Client: The target is Na(+)-translocating NADH-quinone reductase subunit F, from Archaea.

Target sequence: MPKVTFKNDNLTVECPAGTKLVDLAEQKGAAVNFSCKEGVCLTCLVNVVSGSENLNARTENEASTLEAFGAQPNQRLACQIVVNGDCVIETVG

Starting minibinder: SPKIDVSKLDIKPEQLERQAAMHKRNIDHLRDRLKDARKAGDKDLAKKAQDLIDINEQIYDYILDQL

Predicted complex (target, then binder):
């Protein structure tokens, strides 16, 4: 099973492949904040410390938002992430 | 100009002040991005930055109304 580490929380949890990160984060009370959940704001911006290859690709809204922000390649909007394998996530700021 | 439906936002009351601060910092950063895009003549990036500023300002104003 995929293992997701929420680095800010020192929390590692297992989830089925295809799990939406937002659902897992809210279920486990992780520190990452959500607002729009549509990839059009920056509230849920995270660094993917490891395991970027184990996540879905950036969604269309997410990619546009991250380009405007000037995000780094390892940055994602957590509300748009689907987990398919092991990863380590930490909040930005 | 883009509009966000603030009634669909999922912001916990205990997070309002923290999220207001986050939106303000992000708006300030995006304004710098907008200036850089305009200097570079990158009209597409400038529009994307302005649209994102507008969305984040709407959320920020909503949060301030809830405080």
């Amino acid at each position: 099973m995929p293992k997701v580490t929420f680095k800010n929380d020192n929390l590692t949890v297992e989830c089925p492949a295809g799990t939406k990160l937002v659902d897992l984060a809210e279920q486990k009370g992780a520190a990452v904040n959500f607002s729009c959940k549509e990839g059009v704001c920056l509230t849920c911006l995270v660094n993917v410390v490891s395991g970027s290859e184990n996540l879905n690709a950036r969604t269309e809204n997410e990619a546009s938002t991250l380009e405007a922000f000037g995000a780094q390649p390892n940055q994602r909007l957590a509300c748009q992430i689907v987990v398919n394998g092991d990863c380590v996530i930490e909040t930005v700021g | 100009s883009p509009k966000i439906d603030v009634s669909k936002l999922d912001i916990k009351p205990e997070q309002l002040e923290r999220q207001a601060a986050m939106h303000k910092r992000n708006i300030d950063h995006l304004r710098d991005r907008l200036k850089d895009a305009r200097k570079a003549g990158d009209k597409d990036l400038a529009k994307k930055a302005q649209d994102l500023i507008d969305i984040n300002e709407q959320i920020y104003d909503y949060i301030l109304d809830q405080l």

Consultant: Every structure and every effect on binding here is a computational judgment of a modelled interface, not a measurement.

Client: What does p.Arg33Lys + p.Leu45Tyr do to the binder?

Consultant: It is predicted to weaken binding, so the starting design remains the current lead. Binder Arg33, in helix 1, hydrogen-bonds to the backbone of target Glu67 and Ala68 and rests against Phe69, whereas lysine only grazes Phe69 and Gly70. In helix 2, Tyr45 trades leucine's contact with target Glu67 for packing and a backbone hydrogen bond at Ala68, which apparently does not compensate.

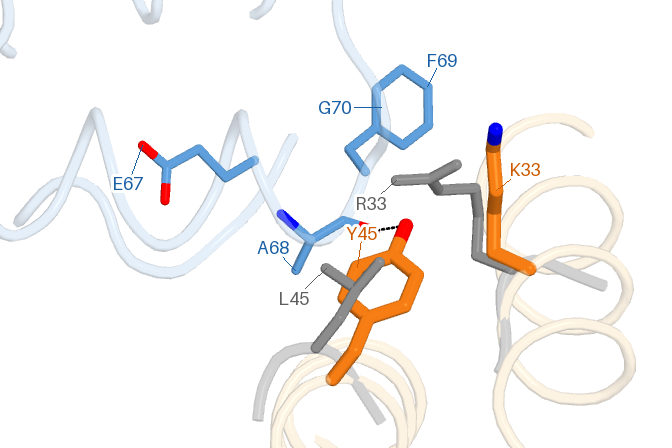
The p.Arg33Lys + p.Leu45Tyr substitutions, with old side chains gray, new ones orange, and target Glu67, Ala68, Phe69 and Gly70 blue. The close-ups each come from a single predicted structure, whose polar contacts are dashed; the discussion ignores those that don't recur across predictions.

Client: And p.Leu30Val + p.Arg33Phe?

Consultant: Predicted binding is improved, and this variant becomes the current lead. The smaller Val30 keeps helix 1 in touch with target Phe69. Phe33 gives up arginine's hydrogen bonds and lies against target Ala68, Phe69 and Gly70, while binder Leu52 gains contact with target Leu42 and Ala68. Closer nonpolar packing may be responsible, but neither substitution can be credited alone.

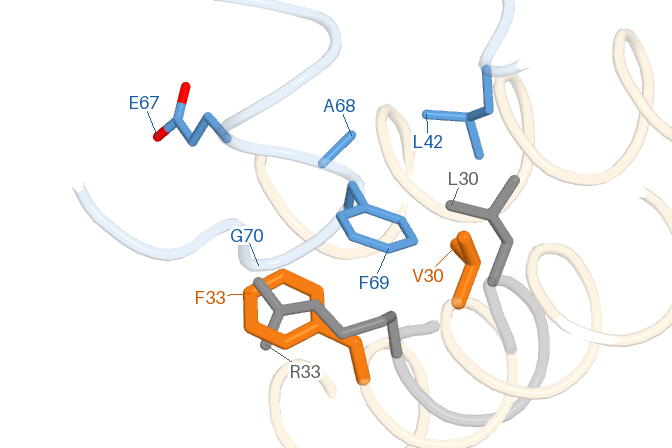
The p.Leu30Val + p.Arg33Phe substitutions beside target Leu42, Ala68, Phe69 and Gly70.

Client: How about p.Leu45Phe + p.Asn56Tyr in helix 2?

Consultant: This pair is predicted to weaken binding greatly and is dropped. In the current lead, Leu45 touches target Glu67, and Asn56 fits against target Cys41 and Leu42, hydrogen-bonding to the latter's backbone. The variant has no reliable docked arrangement, so crowding by the rings and loss of that bond are only possible explanations.

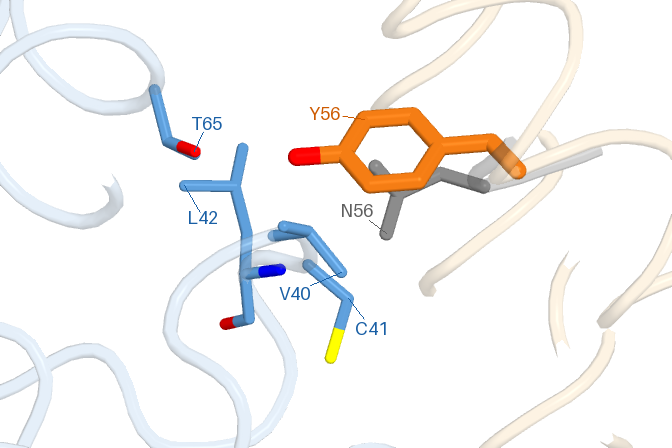
The p.Asn56Tyr substitution near target Val40, Cys41, Leu42 and Thr65.

Client: What happens with p.Ile4Glu + p.Gln19His?

Consultant: Predicted binding is reduced, and the current lead stands. In the binder's opening loop, Ile4 hardly reaches target Cys36, while Glu4 hydrogen-bonds to its backbone and to target Ser35. His19, in helix 1, touches target Asn33 as glutamine does. Binder Asn56 loses its packing against target Cys41, but the contacts do not clearly explain the decline.

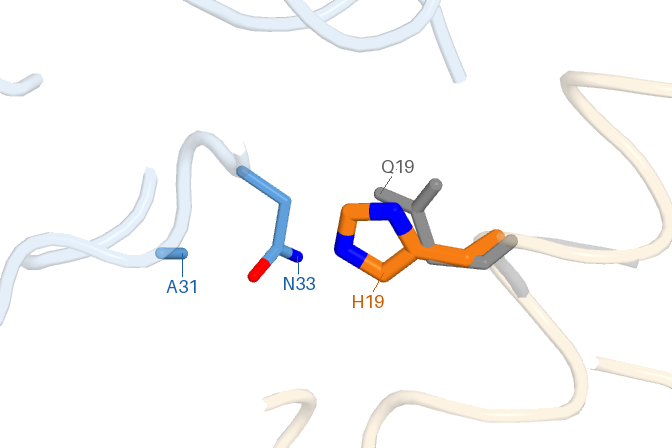
The p.Gln19His substitution near target Ala31 and Asn33, with the old binder overlaid on the new pose.

Client: What about p.His29Lys + p.Val30Leu?

Consultant: Predicted binding is sharply reduced, so neither is kept. Both original helix 1 residues lean on target Phe69, and His29 also hydrogen-bonds to its backbone. The altered binder cannot be placed with confidence, and this pair alone cannot tell us which substitution is responsible.

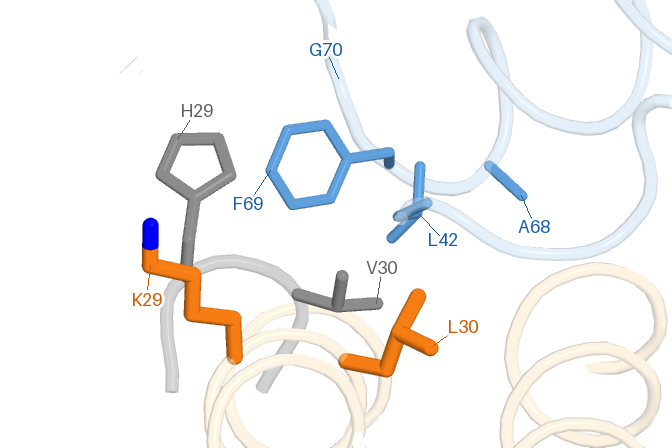
The p.His29Lys + p.Val30Leu substitutions with target Leu42, Ala68, Phe69 and Gly70.

Client: And p.His29Leu + p.Ile55Ala?

Consultant: That is also predicted to weaken binding greatly, and it is discarded. No dependable pose emerges. Leucine's side chain cannot reproduce histidine's hydrogen bond to target Phe69, which is a plausible cause. Binder Ile55 only brushes target Val40 and Cys41, though shortening it could also matter.

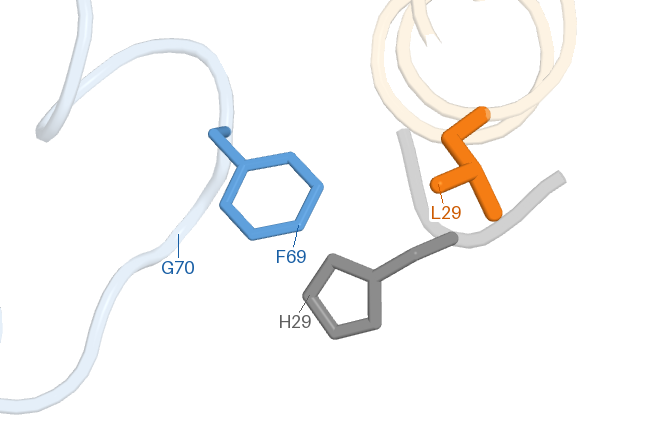
The p.His29Leu substitution beside target Phe69 and Gly70.

Client: What does p.Val30Leu do by itself?

Consultant: Predicted binding is greatly reduced, so Val30 stays. Valine sits against target Phe69, and adding just a methylene leaves the complex without a trustworthy pose. The starting binder accommodates Leu30 alongside Arg33, so the trouble may be crowding when leucine and Phe33 occur together. This substitution could also account for the earlier result with Lys29.

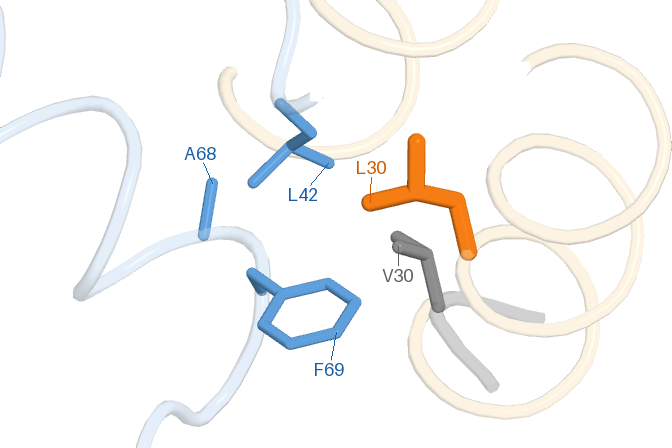
The p.Val30Leu substitution facing target Leu42, Ala68 and Phe69.

Client: How does p.Arg18Gln + p.Leu52Met fare?

Consultant: It is predicted to weaken binding substantially and is set aside. In helix 1, Gln18 loses arginine's hydrogen bond to target Asn33. In helix 2, Met52 retains leucine's contacts with target Leu42 and Thr65 but not Ala68 and Phe69. Binder Asn56 also loses its backbone bond to target Leu42, so several parts of the interface may contribute.

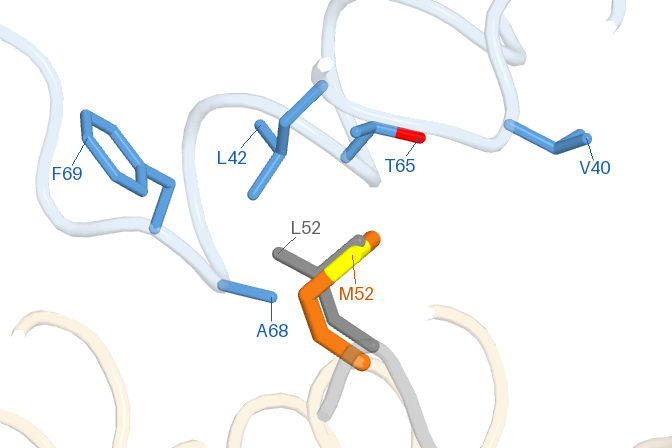
The p.Leu52Met substitution among target Val40, Leu42, Thr65, Ala68 and Phe69.

Client: And p.Asn26Asp?

Consultant: Predicted binding is reduced, and Asn26 is retained. This helix 1 asparagine touches target Leu42 and Phe69, while aspartate keeps only Leu42. Binder Asn56 also lets go of target Leu42. A negative charge is probably unwelcome against this nonpolar surface, since burying it means shedding tightly held water.

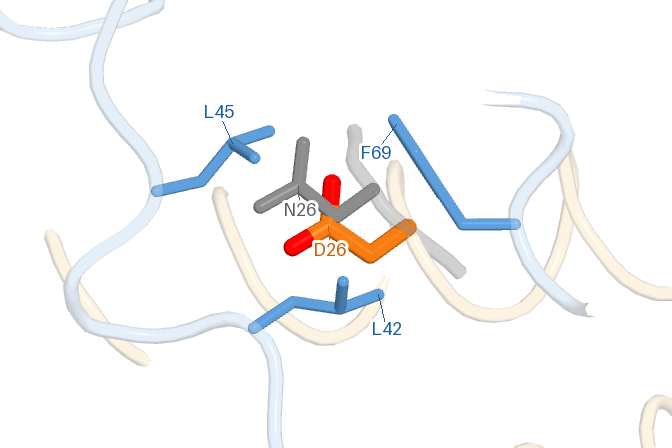
The p.Asn26Asp substitution near target Leu42, Leu45 and Phe69.

Client: What of p.Ile11Gln + p.Asn26Phe?

Consultant: The pair is predicted to weaken binding severely and is not carried forward. Binder loop position 11 goes from faint contact with target Phe34 and Ser35 to nothing consistent. Phe26 meets target Cys41, Leu42 and Thr65, but the binder shifts, and its Val30 and Phe33 both leave target Phe69. The ring may be too large for the original arrangement.

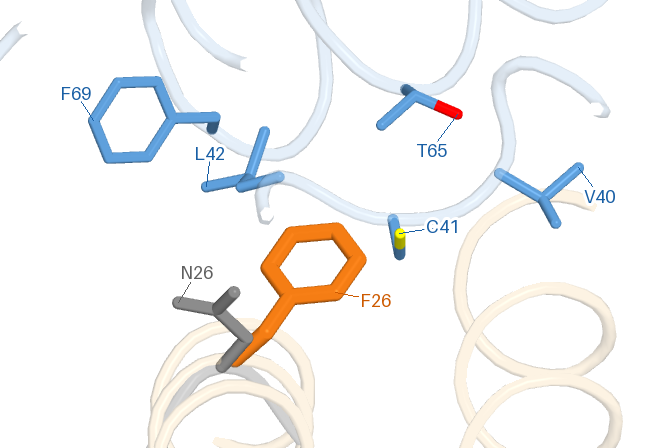
The p.Asn26Phe substitution near target Cys41, Leu42, Thr65 and Phe69, with the old binder overlaid on the new pose.

Client: What follows from p.Gln19Glu + p.Phe33Arg?

Consultant: This variant is predicted to strengthen binding and becomes the current lead, with Val30 still in place. Glu19 adds a hydrogen bond to its contact with target Asn33, whose amide suits a carboxylate partner. The restored Arg33 bonds to the backbone of target Glu67 and Ala68 while lying against Phe69 and Gly70. Carbonyls near a helix end are natural partners for arginine, although the two substitutions' contributions cannot be separated.

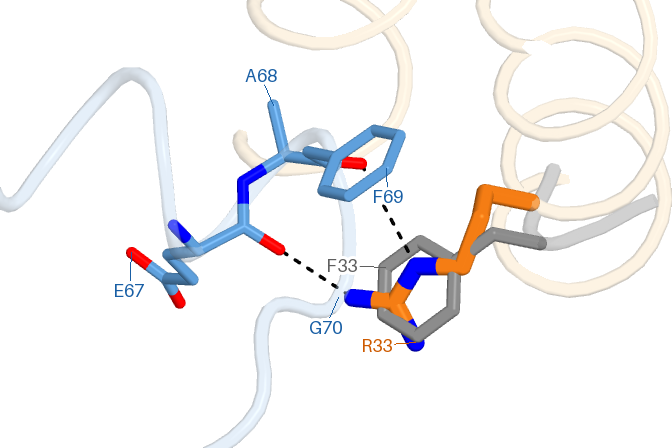
The p.Phe33Arg substitution alongside target Glu67, Ala68, Phe69 and Gly70.

Client: And p.Arg18Asp?

Consultant: Predicted binding is essentially unchanged, so the current lead keeps Arg18. Here arginine only skims target Ala31 and Asn33, and aspartate makes no lasting contact. Tolerance of a charge reversal suggests that this position is peripheral.

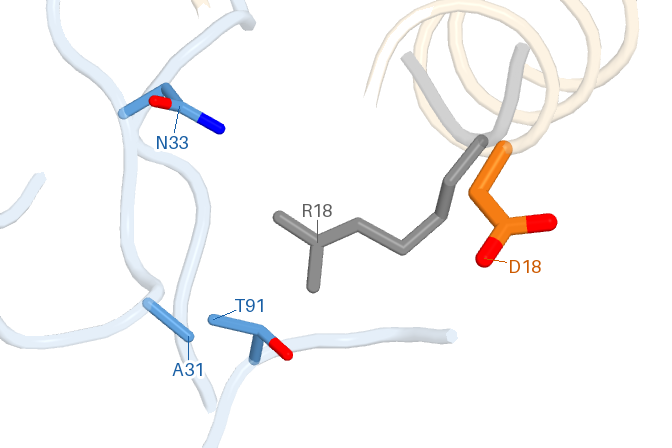
The p.Arg18Asp substitution near target Ala31, Asn33 and Thr91.

Client: What about p.Leu52Met alone?

Consultant: It is predicted to weaken binding greatly, and Leu52 stays. Methionine still reaches target Leu42, Thr65, Ala68 and Phe69, but misses Cys41. Target Glu67 also loses its packing with binder Leu45 and its salt bridge with binder Lys48. Both variants containing Met52 fare poorly, suggesting that leucine's branched shape matters beyond being hydrophobic.

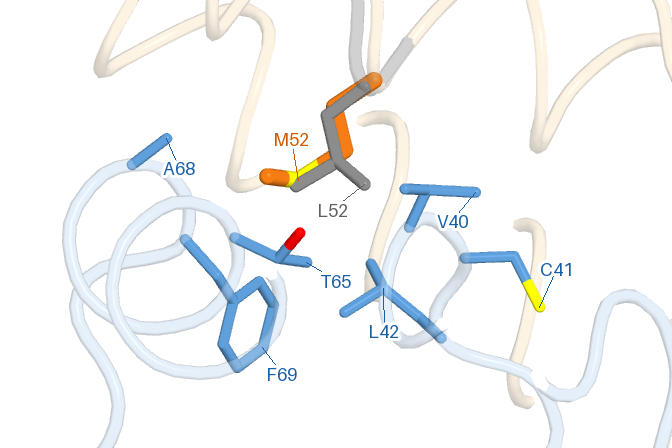
The p.Leu52Met substitution amid target Cys41, Leu42, Thr65, Ala68 and Phe69.

Client: How does p.His29Tyr turn out?

Consultant: Predicted binding is much reduced, so tyrosine is rejected. It still lies against target Phe69 but lacks histidine's backbone hydrogen bond, perhaps because its hydroxyl sits too far out. Binder Gln15 also loses its bond to target Ala31, and binder Met22 parts from target Thr43.

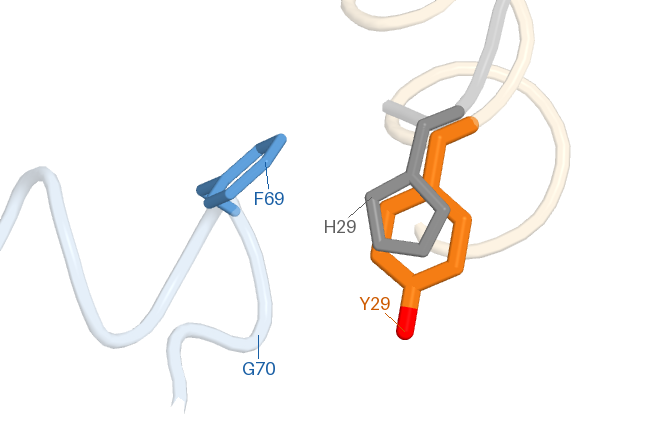
The p.His29Tyr substitution next to target Phe69 and Gly70.

Client: And p.His29Gln?

Consultant: Glutamine is predicted to strengthen binding, making this variant the current lead. It keeps histidine's packing and backbone bond at target Phe69 and also bonds to the backbone of Gly70. A flexible amide seems to fit this stretch better than a ring does. The gain comes despite lost bonds elsewhere, including that from binder Arg33 to target Ala68.

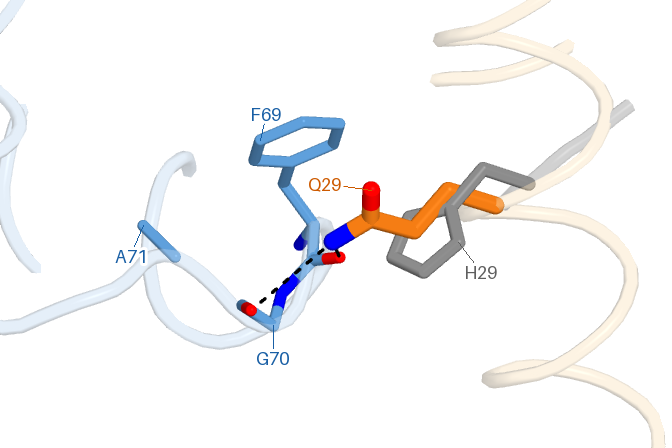
The p.His29Gln substitution next to target Phe69, Gly70 and Ala71.

Client: What does p.Arg18Asp + p.His23Phe do?

Consultant: Predicted binding stays about the same, and the pair is not adopted. Asp18 loses arginine's contact with target Gly93, and helix 1 position 23 exchanges target Thr43 for Cys41. The binder shifts, gaining a backbone bond between its Asp10 and target Ser35 while its Glu19 loses the bond to target Asn33. These changes may offset each other.

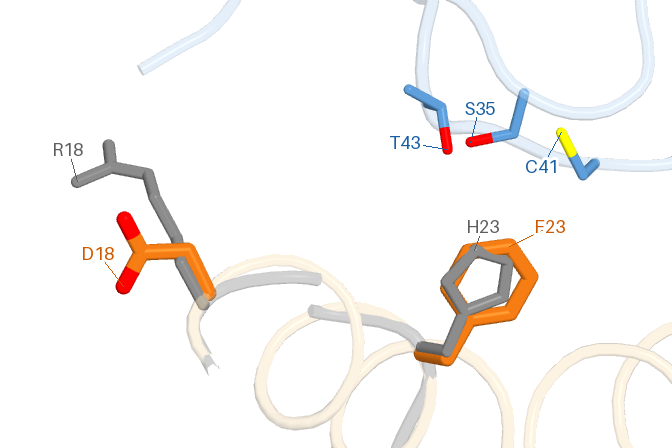
The p.Arg18Asp + p.His23Phe substitutions with target Ser35, Cys41 and Thr43, the old binder overlaid on the new pose.

Client: And p.Asp10Gln + p.Arg33Lys?

Consultant: There is little change in predicted binding, so the current lead holds. Binder loop position 10 scarcely meets target Asn33 either way. Lys33 rests against target Ala68 and Gly70 without arginine's bond to Glu67, and binder Met22 picks up target Gly93. Arginine's bond therefore appears dispensable in this setting.

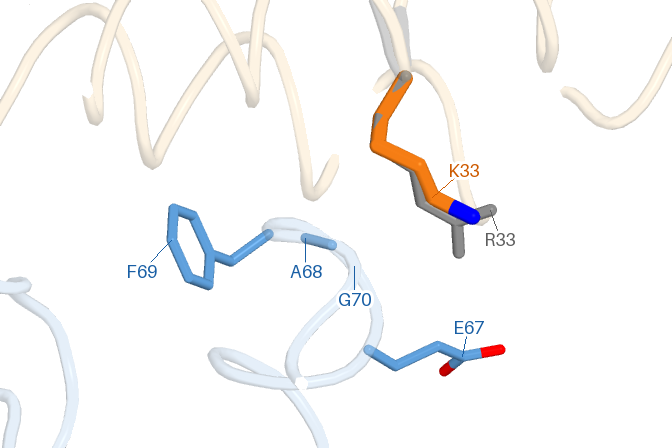
The p.Arg33Lys substitution beside target Glu67, Ala68, Phe69 and Gly70.

Client: Which design is best overall?

Consultant: It is the one carrying p.Gln19Glu + p.His29Gln + p.Leu30Val. Its predicted binding is greatly improved over the start, and its interface is confidently modelled.

Final sequence: SPKIDVSKLDIKPEQLEREAAMHKRNIDQVRDRLKDARKAGDKDLAKKAQDLIDINEQIYDYILDQL

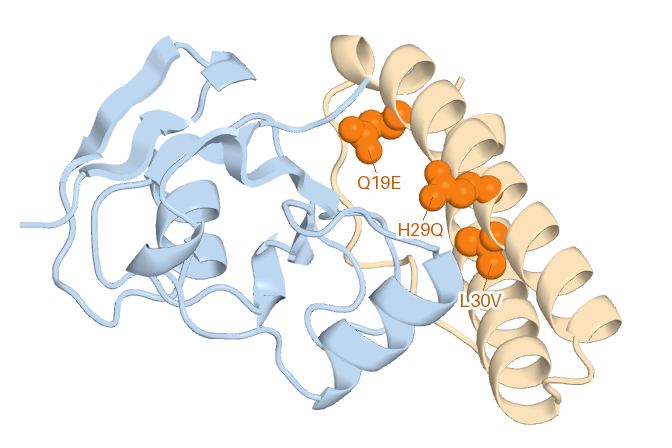
The whole final complex, with the target pale blue, the binder pale orange and side chains that differ from the start as orange spheres.

Client: So what does this target want from a binder?

Consultant: The predictions favor a close fit around target Phe69 and the neighboring Cys41, Leu42, Thr65 and Ala68. On binder helix 1, that means a small, neutral asparagine at 26, a glutamine at 29 that can bond to the target backbone, and a compact valine at 30. Position 33 is more permissive, with arginine, lysine or phenylalanine serving in different settings. Glu19 offers a bond to target Asn33, though its benefit is not isolated, and position 18 tolerates either charge.

On binder helix 2, they favor branched Leu52, and the best design also keeps Asn56 bonded to the backbone of target Leu42 and Lys48 paired with target Glu67. They argue against binder Asp26, Tyr29 and Met52, and against Leu30 at least beside Phe33. Large rings at 26 and 56 also look risky, although that evidence comes only from paired substitutions.